# Interface chemistry of a minibinder for an MqsA family antitoxin

A binder at this site must meet charged side chains, which are costly to strip of water, alongside nonpolar ones that favor burial. The target is a type II toxin-antitoxin system MqsA family antitoxin from Collinsella, possibly a single domain of it, and the binder is a 77-residue helical miniprotein. All structures and binding effects described here are computed, not measured.

Target sequence: MRCMECGKEMQFTTAPMTEIYRGEKITVKGIEHYVCECGNDEMTTTEATKLAHALASQYAKAHELLSPSDIKDLRSDLGLTQHEFESLLGVSKPTASRWENGASQQSITANNLMKLIRDVPEVRTYLGLSSGEMASRLNASRFSVILGGEAPAYRDSAPLADENAFRLEM

Starting binder: GKEAKRKLNEKIDKMIAFAKKELPDHPAFLINAFRYFRMVKKSKKPRTVEEVVAYIAKLMREFNLSQYIEPLRQVVQ

Modelled complex:
Amino acid sequence: MRCMECGKEMQFTTAPMTEIYRGEKITVKGIEHYVCECGNDEMTTTEATKLAHALASQYAKAHELLSPSDIKDLRSDLGLTQHEFESLLGVSKPTASRWENGASQQSITANNLMKLIRDVPEVRTYLGLSSGEMASRLNASRFSVILGGEAPAYRDSAPLADENAFRLEM
Amino acid sequence: GKEAKRKLNEKIDKMIAFAKKELPDHPAFLINAFRYFRMVKKSKKPRTVEEVVAYIAKLMREFNLSQYIEPLRQVVQ
Repeated sequence: MRCMECGKEMQFTTAPMTEIYRGEKITVKGIEHYVCECGNDEMTTTEATKLAHALASQYAKAHELLSPSDIKDLRSDLGLTQHEFESLLGVSKPTASRWENGASQQSITANNLMKLIRDVPEVRTYLGLSSGEMASRLNASRFSVILGGEAPAYRDSAPLADENAFRLEM
Repeated sequence: GKEAKRKLNEKIDKMIAFAKKELPDHPAFLINAFRYFRMVKKSKKPRTVEEVVAYIAKLMREFNLSQYIEPLRQVVQ
């Protein structure tokens, strides 16, 4: 394969790749790519997709992040729409949709808040939540109070999550 | 020289900002685009803005994102 930048023959390799993902160095094995002595490297779109998935998967494992289905299940168990869920967590639309379809990963802070809501009844009581049937009835009074008066607007996940996902500078 | 590189890096930063804003849901594209931008910023080889845009447009076609090519060009004009 000829390098697009210098025209020299590039070397095929599966040598481990180290990328900075969300501020952490993650080494991924088994990604097919081509390297040139000029410093350029190239990979197919298939391998680029594999690399993206491997980075996200290893990060999720290291930080015990809820999976997209875990997040959807939590929201469904609480009886909340995606908008109500976003309001509860202090994140902007369409963050819940992106988490649930795997388009983005939640921050560690949002992840831990979701785990506390899932696992700790006192947190649900503090937030004015109950079994799924009560969430809708509480929305006009307690949800509004929590979201407007007591629960500050929290982390907008979109710019932070995307900015930390990719290596920008050396 | 130095002035040309500084102007190129300024345009690259605009392309990075565009990609983050318009394509946050396309991580495979973003990984490859940002790897290329990083390589260009480190490289001593002269490159024009047009060459960099052409490479990113090629990636956009490969990832079925061709609708973003013209908006990308407008950002760096």

Each design mutates the current lead, the best binder so far, and is compared with it. Target residues are labelled as such; all others belong to the binder.

## R35Y, R38Y and R47K

On helix 2, Arg35 forms salt bridges with target Glu19 and Asp41, while Arg38 pairs with target Glu19 and touches target Met170. Loop residue Arg47 pairs with target Glu5. The mutations are predicted to destabilize the complex greatly. No reliable binding geometry emerges, plausibly because neutral tyrosines cannot replace the charge pairs.

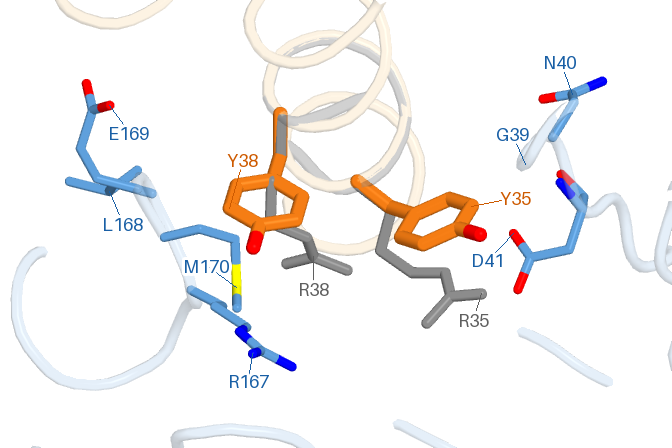
R35Y and R38Y overlaid on the lead's pose near target Asp41 and Met170, with old side chains gray, new ones orange and target residues blue. Here and below, any dashes link polar atoms that lie close in one sampled model; some don't hold up in repeat predictions, and the text doesn't count them.

## Y36L and K42N

On helix 2, Tyr36 grazes target Glu5 and Lys42 rests against target Met170. Predicted binding is essentially unchanged, and the lead stays. Neither new residue keeps a steady contact. The binder shifts, so that Arg38 leaves target Met170 and Met39 reaches target Met4, perhaps offsetting the losses.

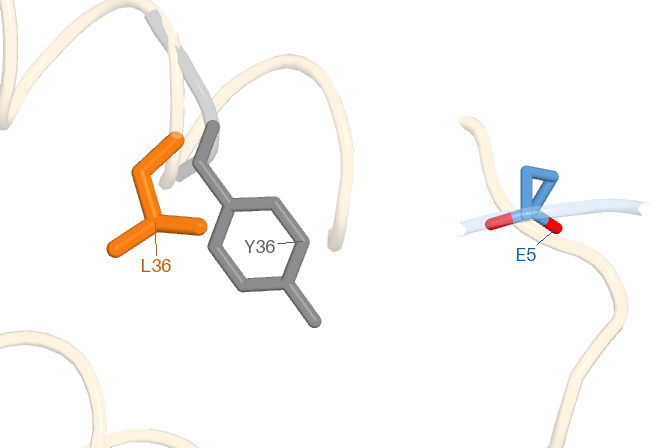
Y36L beside target Glu5.

## R35E, K41A and E62D

Arg35 bridges target Glu19 and Asp41, Lys41 on helix 2 has no steady partner, and Glu62 on helix 3 brushes target Thr45. The modelled interface deteriorates sharply, leaving the binder's placement uncertain. Repulsion between Glu35 and the target carboxylates is the likeliest cause, although that mutation is not isolated.

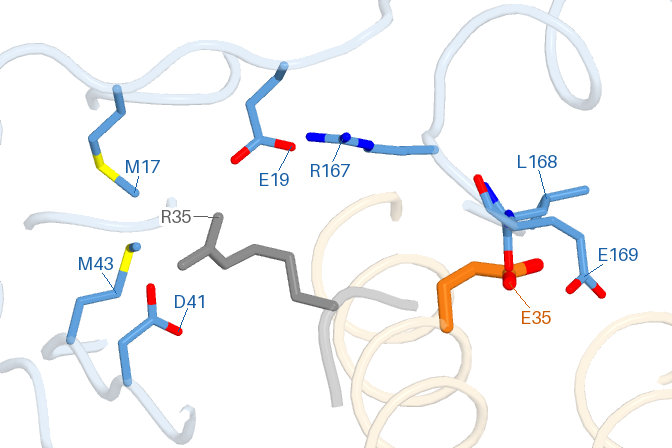
R35E overlaid on the lead's pose near target Glu19 and Asp41.

## M39S and R47M

Met39 on helix 2 lies against target Glu5 and Asn40, and Arg47 pairs with the same glutamate. This design is predicted to bind far more weakly and has no dependable docking. Serine offers little packing surface and methionine carries no charge, so either loss could matter.

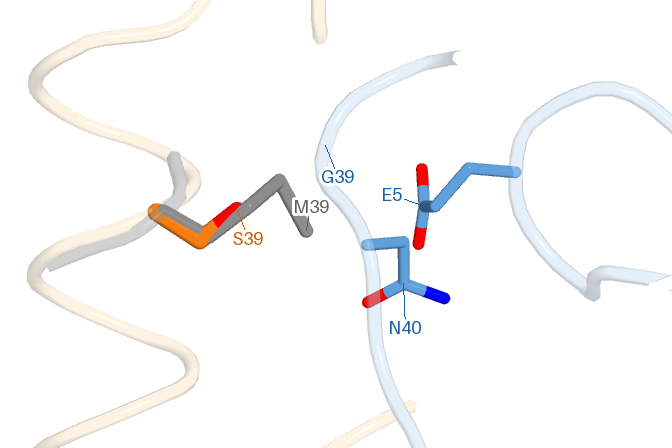
M39S overlaid on the lead's pose near target Glu5 and Asn40.

## P24A, A28R and R35E

Loop residue Pro24 has no steady contact, Ala28 on helix 2 sits against target Ala48 and Thr49, and Arg35 pairs with target Glu19 and Asp41. The combination is predicted to impair binding severely, and its contacts cannot be assigned. Charge reversal at position 35 is again suspect, and the long Arg28 may also crowd the target helix.

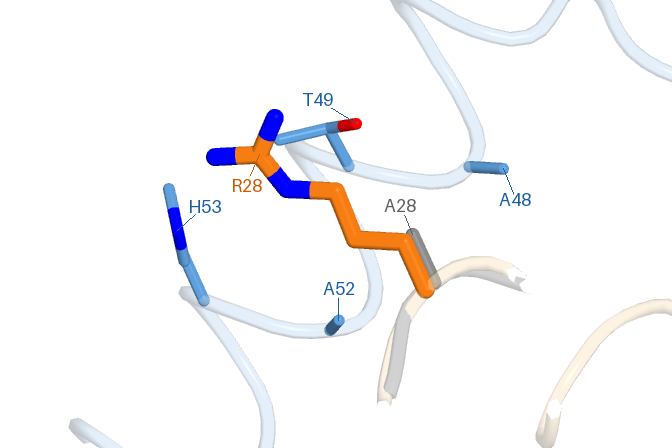
A28R overlaid on the lead's pose near target Ala48 and Thr49.

## I16Y, P24R and K58S

Ile16 on helix 1 and Pro24 lack steady partners, whereas Lys58 on helix 3 touches target Met4. The modelled interface is about as good as before, so the starting binder remains the lead. Arg24 lies against the like-charged target Arg98, while Tyr16 and Ser58 make no lasting contact. As the binder shifts, Glu62 meets target Thr45 and Arg38 leaves target Met170. Gains and losses may cancel.

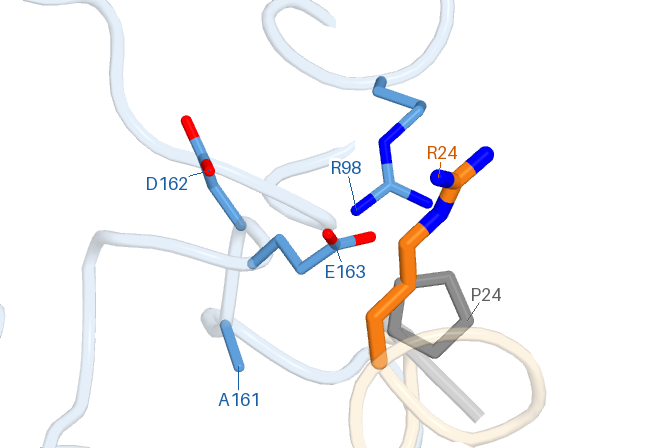
P24R with target Arg98, Asp162 and Glu163.

## R35K and R38K

Both arginines pair with target Glu19; Arg35 also reaches target Asp41, and Arg38 target Met170. The lysines are predicted to stabilize the complex, and this design becomes the current lead.

Lys35 keeps only the bridge to target Glu19, and Lys38 merely skims target Glu169. The binder repositions, bringing Pro27 against target Tyr21 and Met39 against target Met4. Since salt bridges are lost, the benefit may come from better seating with the positive charge preserved.

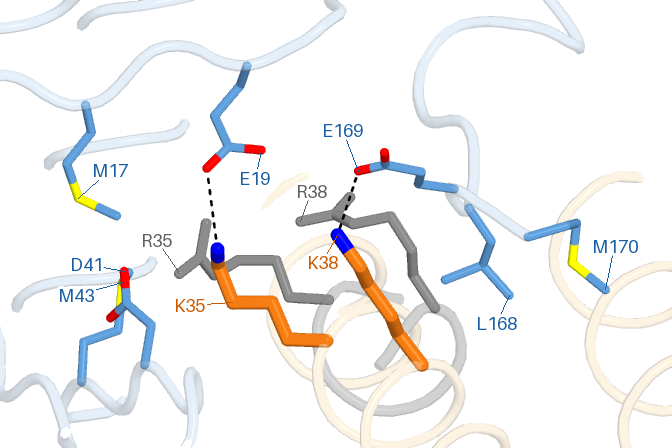
R35K and R38K with target Glu19, Asp41, Glu169 and Met170.

## P27A, F34W and E62T

On helix 2, Pro27 nestles among target Tyr21, Ala52 and Phe166, and Phe34 contacts target Phe166 and Leu168. Glu62 hydrogen-bonds to target Thr45. The modelled interface deteriorates greatly, with no trustworthy geometry. Reduced packing by alanine, the bulk of tryptophan and the shorter reach of threonine could each contribute.

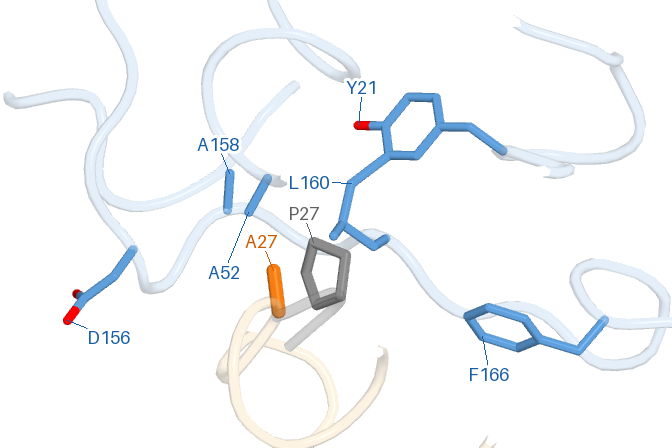
P27A with target Tyr21, Ala52 and Phe166.

## D25N, F34M and K45R

In the loops, Asp25 hydrogen-bonds to target Ser104 and Lys45 lightly touches target Met4 and Glu5. Phe34 meets target Phe166 and Leu168. Much weaker binding is predicted, and the binder cannot be placed reliably. Losing the aromatic ring at position 34 or the charge at position 25 may be responsible.

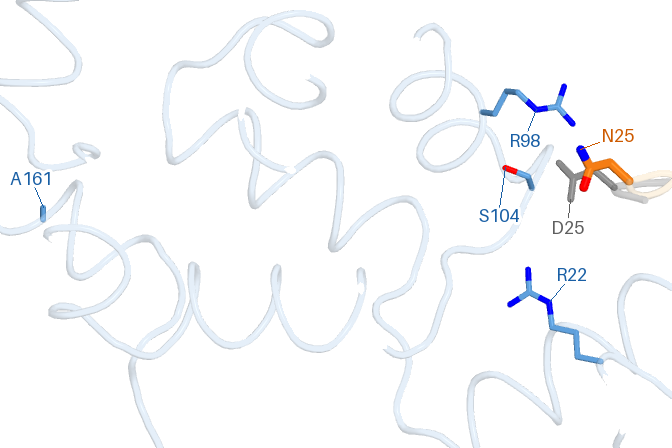
D25N with target Arg22, Arg98 and Ser104.

## E22D, N32L and K35R

Glu22 on helix 1 has no steady partner, Asn32 on helix 2 only grazes target Met43, Thr44 and Ala48, and Lys35 pairs with target Glu19. This design is predicted to bind far more tightly and becomes the current lead.

Leu32 settles against target Met43, Thr45 and Ala48. Arg35 bridges target Glu19 and Asp41 and touches target Met43, while Asp22 remains unengaged. Packing loosens between Pro27, Leu30 and Phe34 and target Ala52, Phe166 and Leu168, respectively. Leucine probably helps by covering a largely nonpolar patch without burying a polar amide, though its contribution is not isolated.

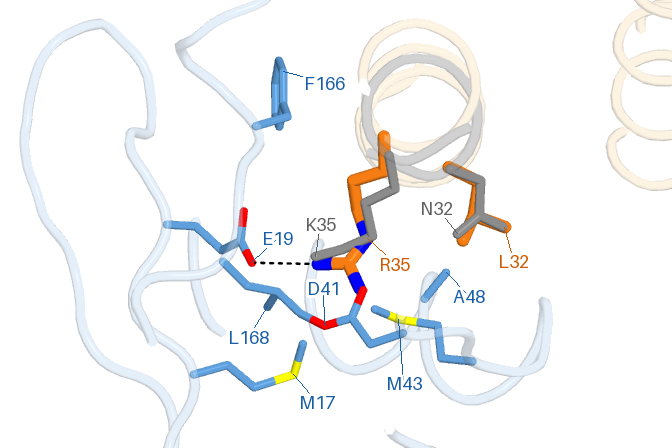
K35R and N32L with target Glu19, Asp41, Met43 and Ala48.

## K38E and M39L

Lys38 now has no lasting contact, while Met39 rests on target Met4 and Asn40. The pair of mutations is predicted to destabilize the complex severely, leaving no credible arrangement. Glutamate adds negative charge near an acidic surface, and branched leucine may fit less well than flexible methionine.

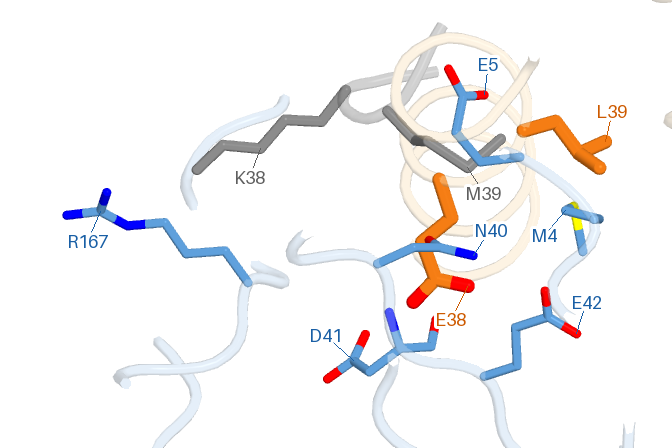
M39L and K38E overlaid on the lead's pose near target Met4, Asn40 and Asp41.

## L32D and K44H

Leu32 covers target Met43, Thr45 and Ala48, and loop residue Lys44 brushes target Glu5. Here the modelled interface deteriorates drastically, and new contacts are uncertain. Burying a carboxylate on that patch would be costly, which fits a nonpolar preference at position 32, although K44H may contribute.

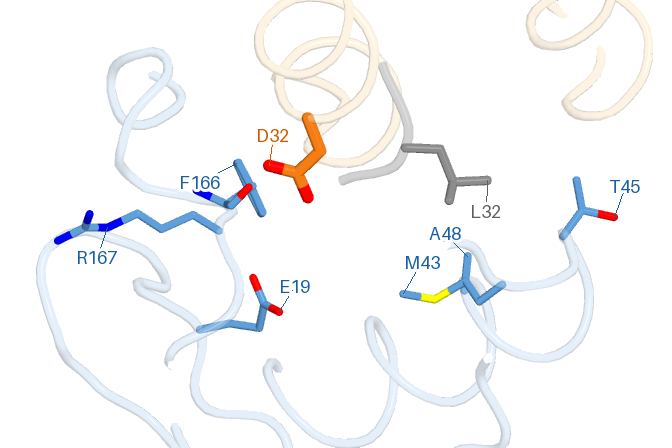
L32D overlaid on the lead's pose near target Met43, Thr45 and Ala48.

## D22E, A28D and R35K

Asp22 has no steady partner, Ala28 touches target Ala48 and Thr49, and Arg35 engages target Glu19, Asp41 and Met43. The mutations are predicted to improve binding, and all are carried into the current lead.

Asp28 retains alanine's packing and adds a hydrogen bond to target Thr49. Lys35 holds both salt bridges, and Glu22 stays unengaged. With a shift of the binder, Asp25 trades its salt bridge from target Arg22 to target Arg98 and hydrogen-bonds to target Ser104, while Lys45 loses a hydrogen bond to the backbone of target Met4. The new polar contacts may explain the gain.

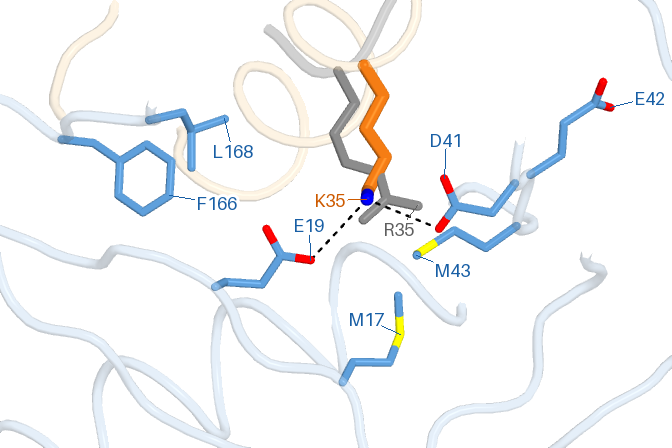
R35K with target Glu19, Asp41 and Met43.

## I31V and F34Y

Ile31 on helix 2 fits against target Leu51, Ala52 and Phe166, and Phe34 against target Leu168. The design is predicted to bind more weakly. Tyr34 preserves its contact, but Val31 only just reaches target Leu51, suggesting that the smaller side chain underfills this hydrophobic site.

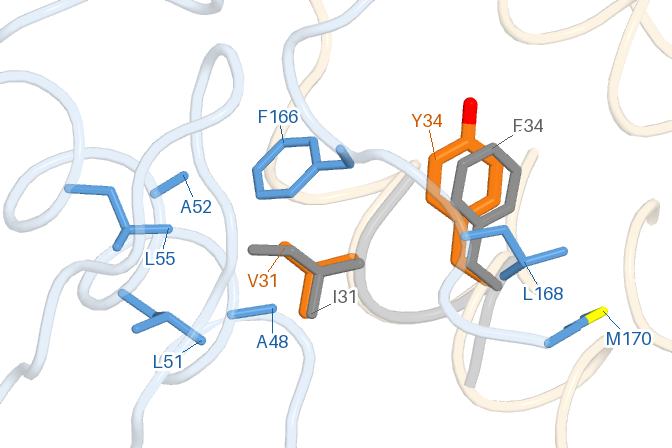
I31V and F34Y with target Leu51, Ala52, Phe166 and Leu168.

## M39I and F63L

Met39 contacts target Met4, Glu5 and Asn40, and Phe63 on helix 3 leans on target Thr45. These mutations are predicted to impair binding greatly, and no well-defined complex results. Both preserve hydrophobicity, so side-chain shape probably matters at one or both positions.

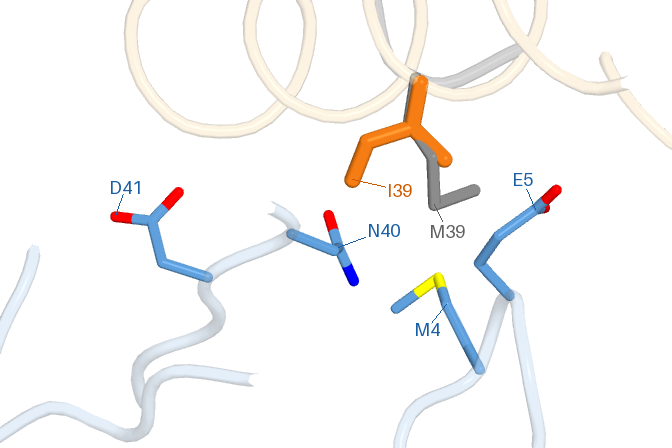
M39I overlaid on the lead's pose near target Met4, Glu5 and Asn40.

## L30V, F37W and R47V

On helix 2, Leu30 skims target Leu168 and Phe37 skims target Met170, while loop residue Arg47 pairs with target Glu5. The modelled interface deteriorates steeply, and the binder's orientation is unresolved. Valine cannot form the salt bridge, a plausible cause, though the helix mutations may also disturb the fold.

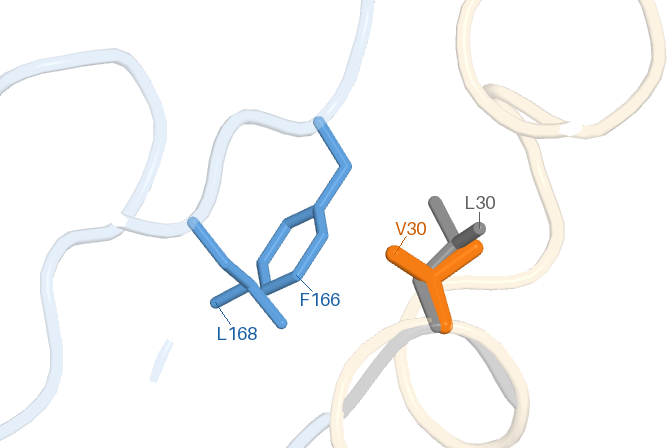
L30V overlaid on the lead's pose near target Phe166 and Leu168.

## The resulting binder and the target's preferences

The best design is the lead produced by D22E, A28D and R35K. It differs from the start by A28D, N32L, R35K and R38K, has a confidently modelled interface, and is predicted to bind far more tightly than the starting binder.

Final binder: GKEAKRKLNEKIDKMIAFAKKELPDHPDFLILAFKYFKMVKKSKKPRTVEEVVAYIAKLMREFNLSQYIEPLRQVVQ

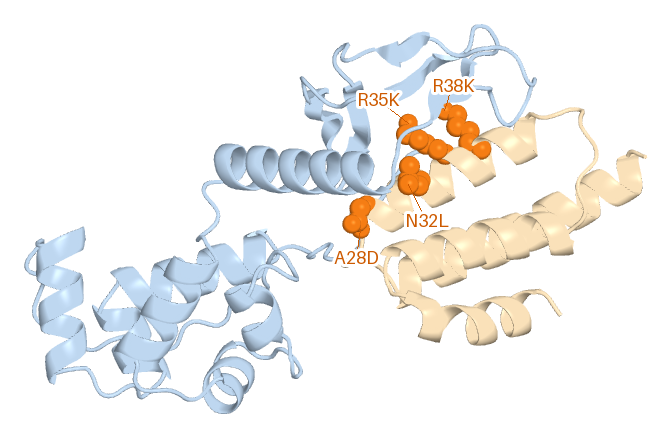
The final complex, with the target pale blue, the binder pale orange and side chains that differ from the start as orange spheres.

The predictions favor an interface carried mainly by helix 2, although mutations were always combined, so preferences at single positions are inferences. Its nonpolar face places Leu32 on target Met43, Thr45 and Ala48, and Ile31 on target Leu51, Ala52 and Phe166, flanked by Pro27 and Phe34. Flexible Met39 meets target Met4, Glu5 and Asn40, and Tyr55 and Phe63 add packing from helix 3.

Around this face, the predictions favor complementary polar groups: lysine or arginine at position 35 for target Glu19 and Asp41, Arg47 for target Glu5, Asp25 for target Arg98 and Ser104, and a compact hydrogen-bond acceptor at position 28 for target Thr49. Positions 16, 24, 36, 42 and 58 appear more tolerant. The predictions argue against acidic residues at positions 32, 35 and 38, a smaller side chain at 31, and replacement of Phe34, Met39 or Arg47, even by similar residues.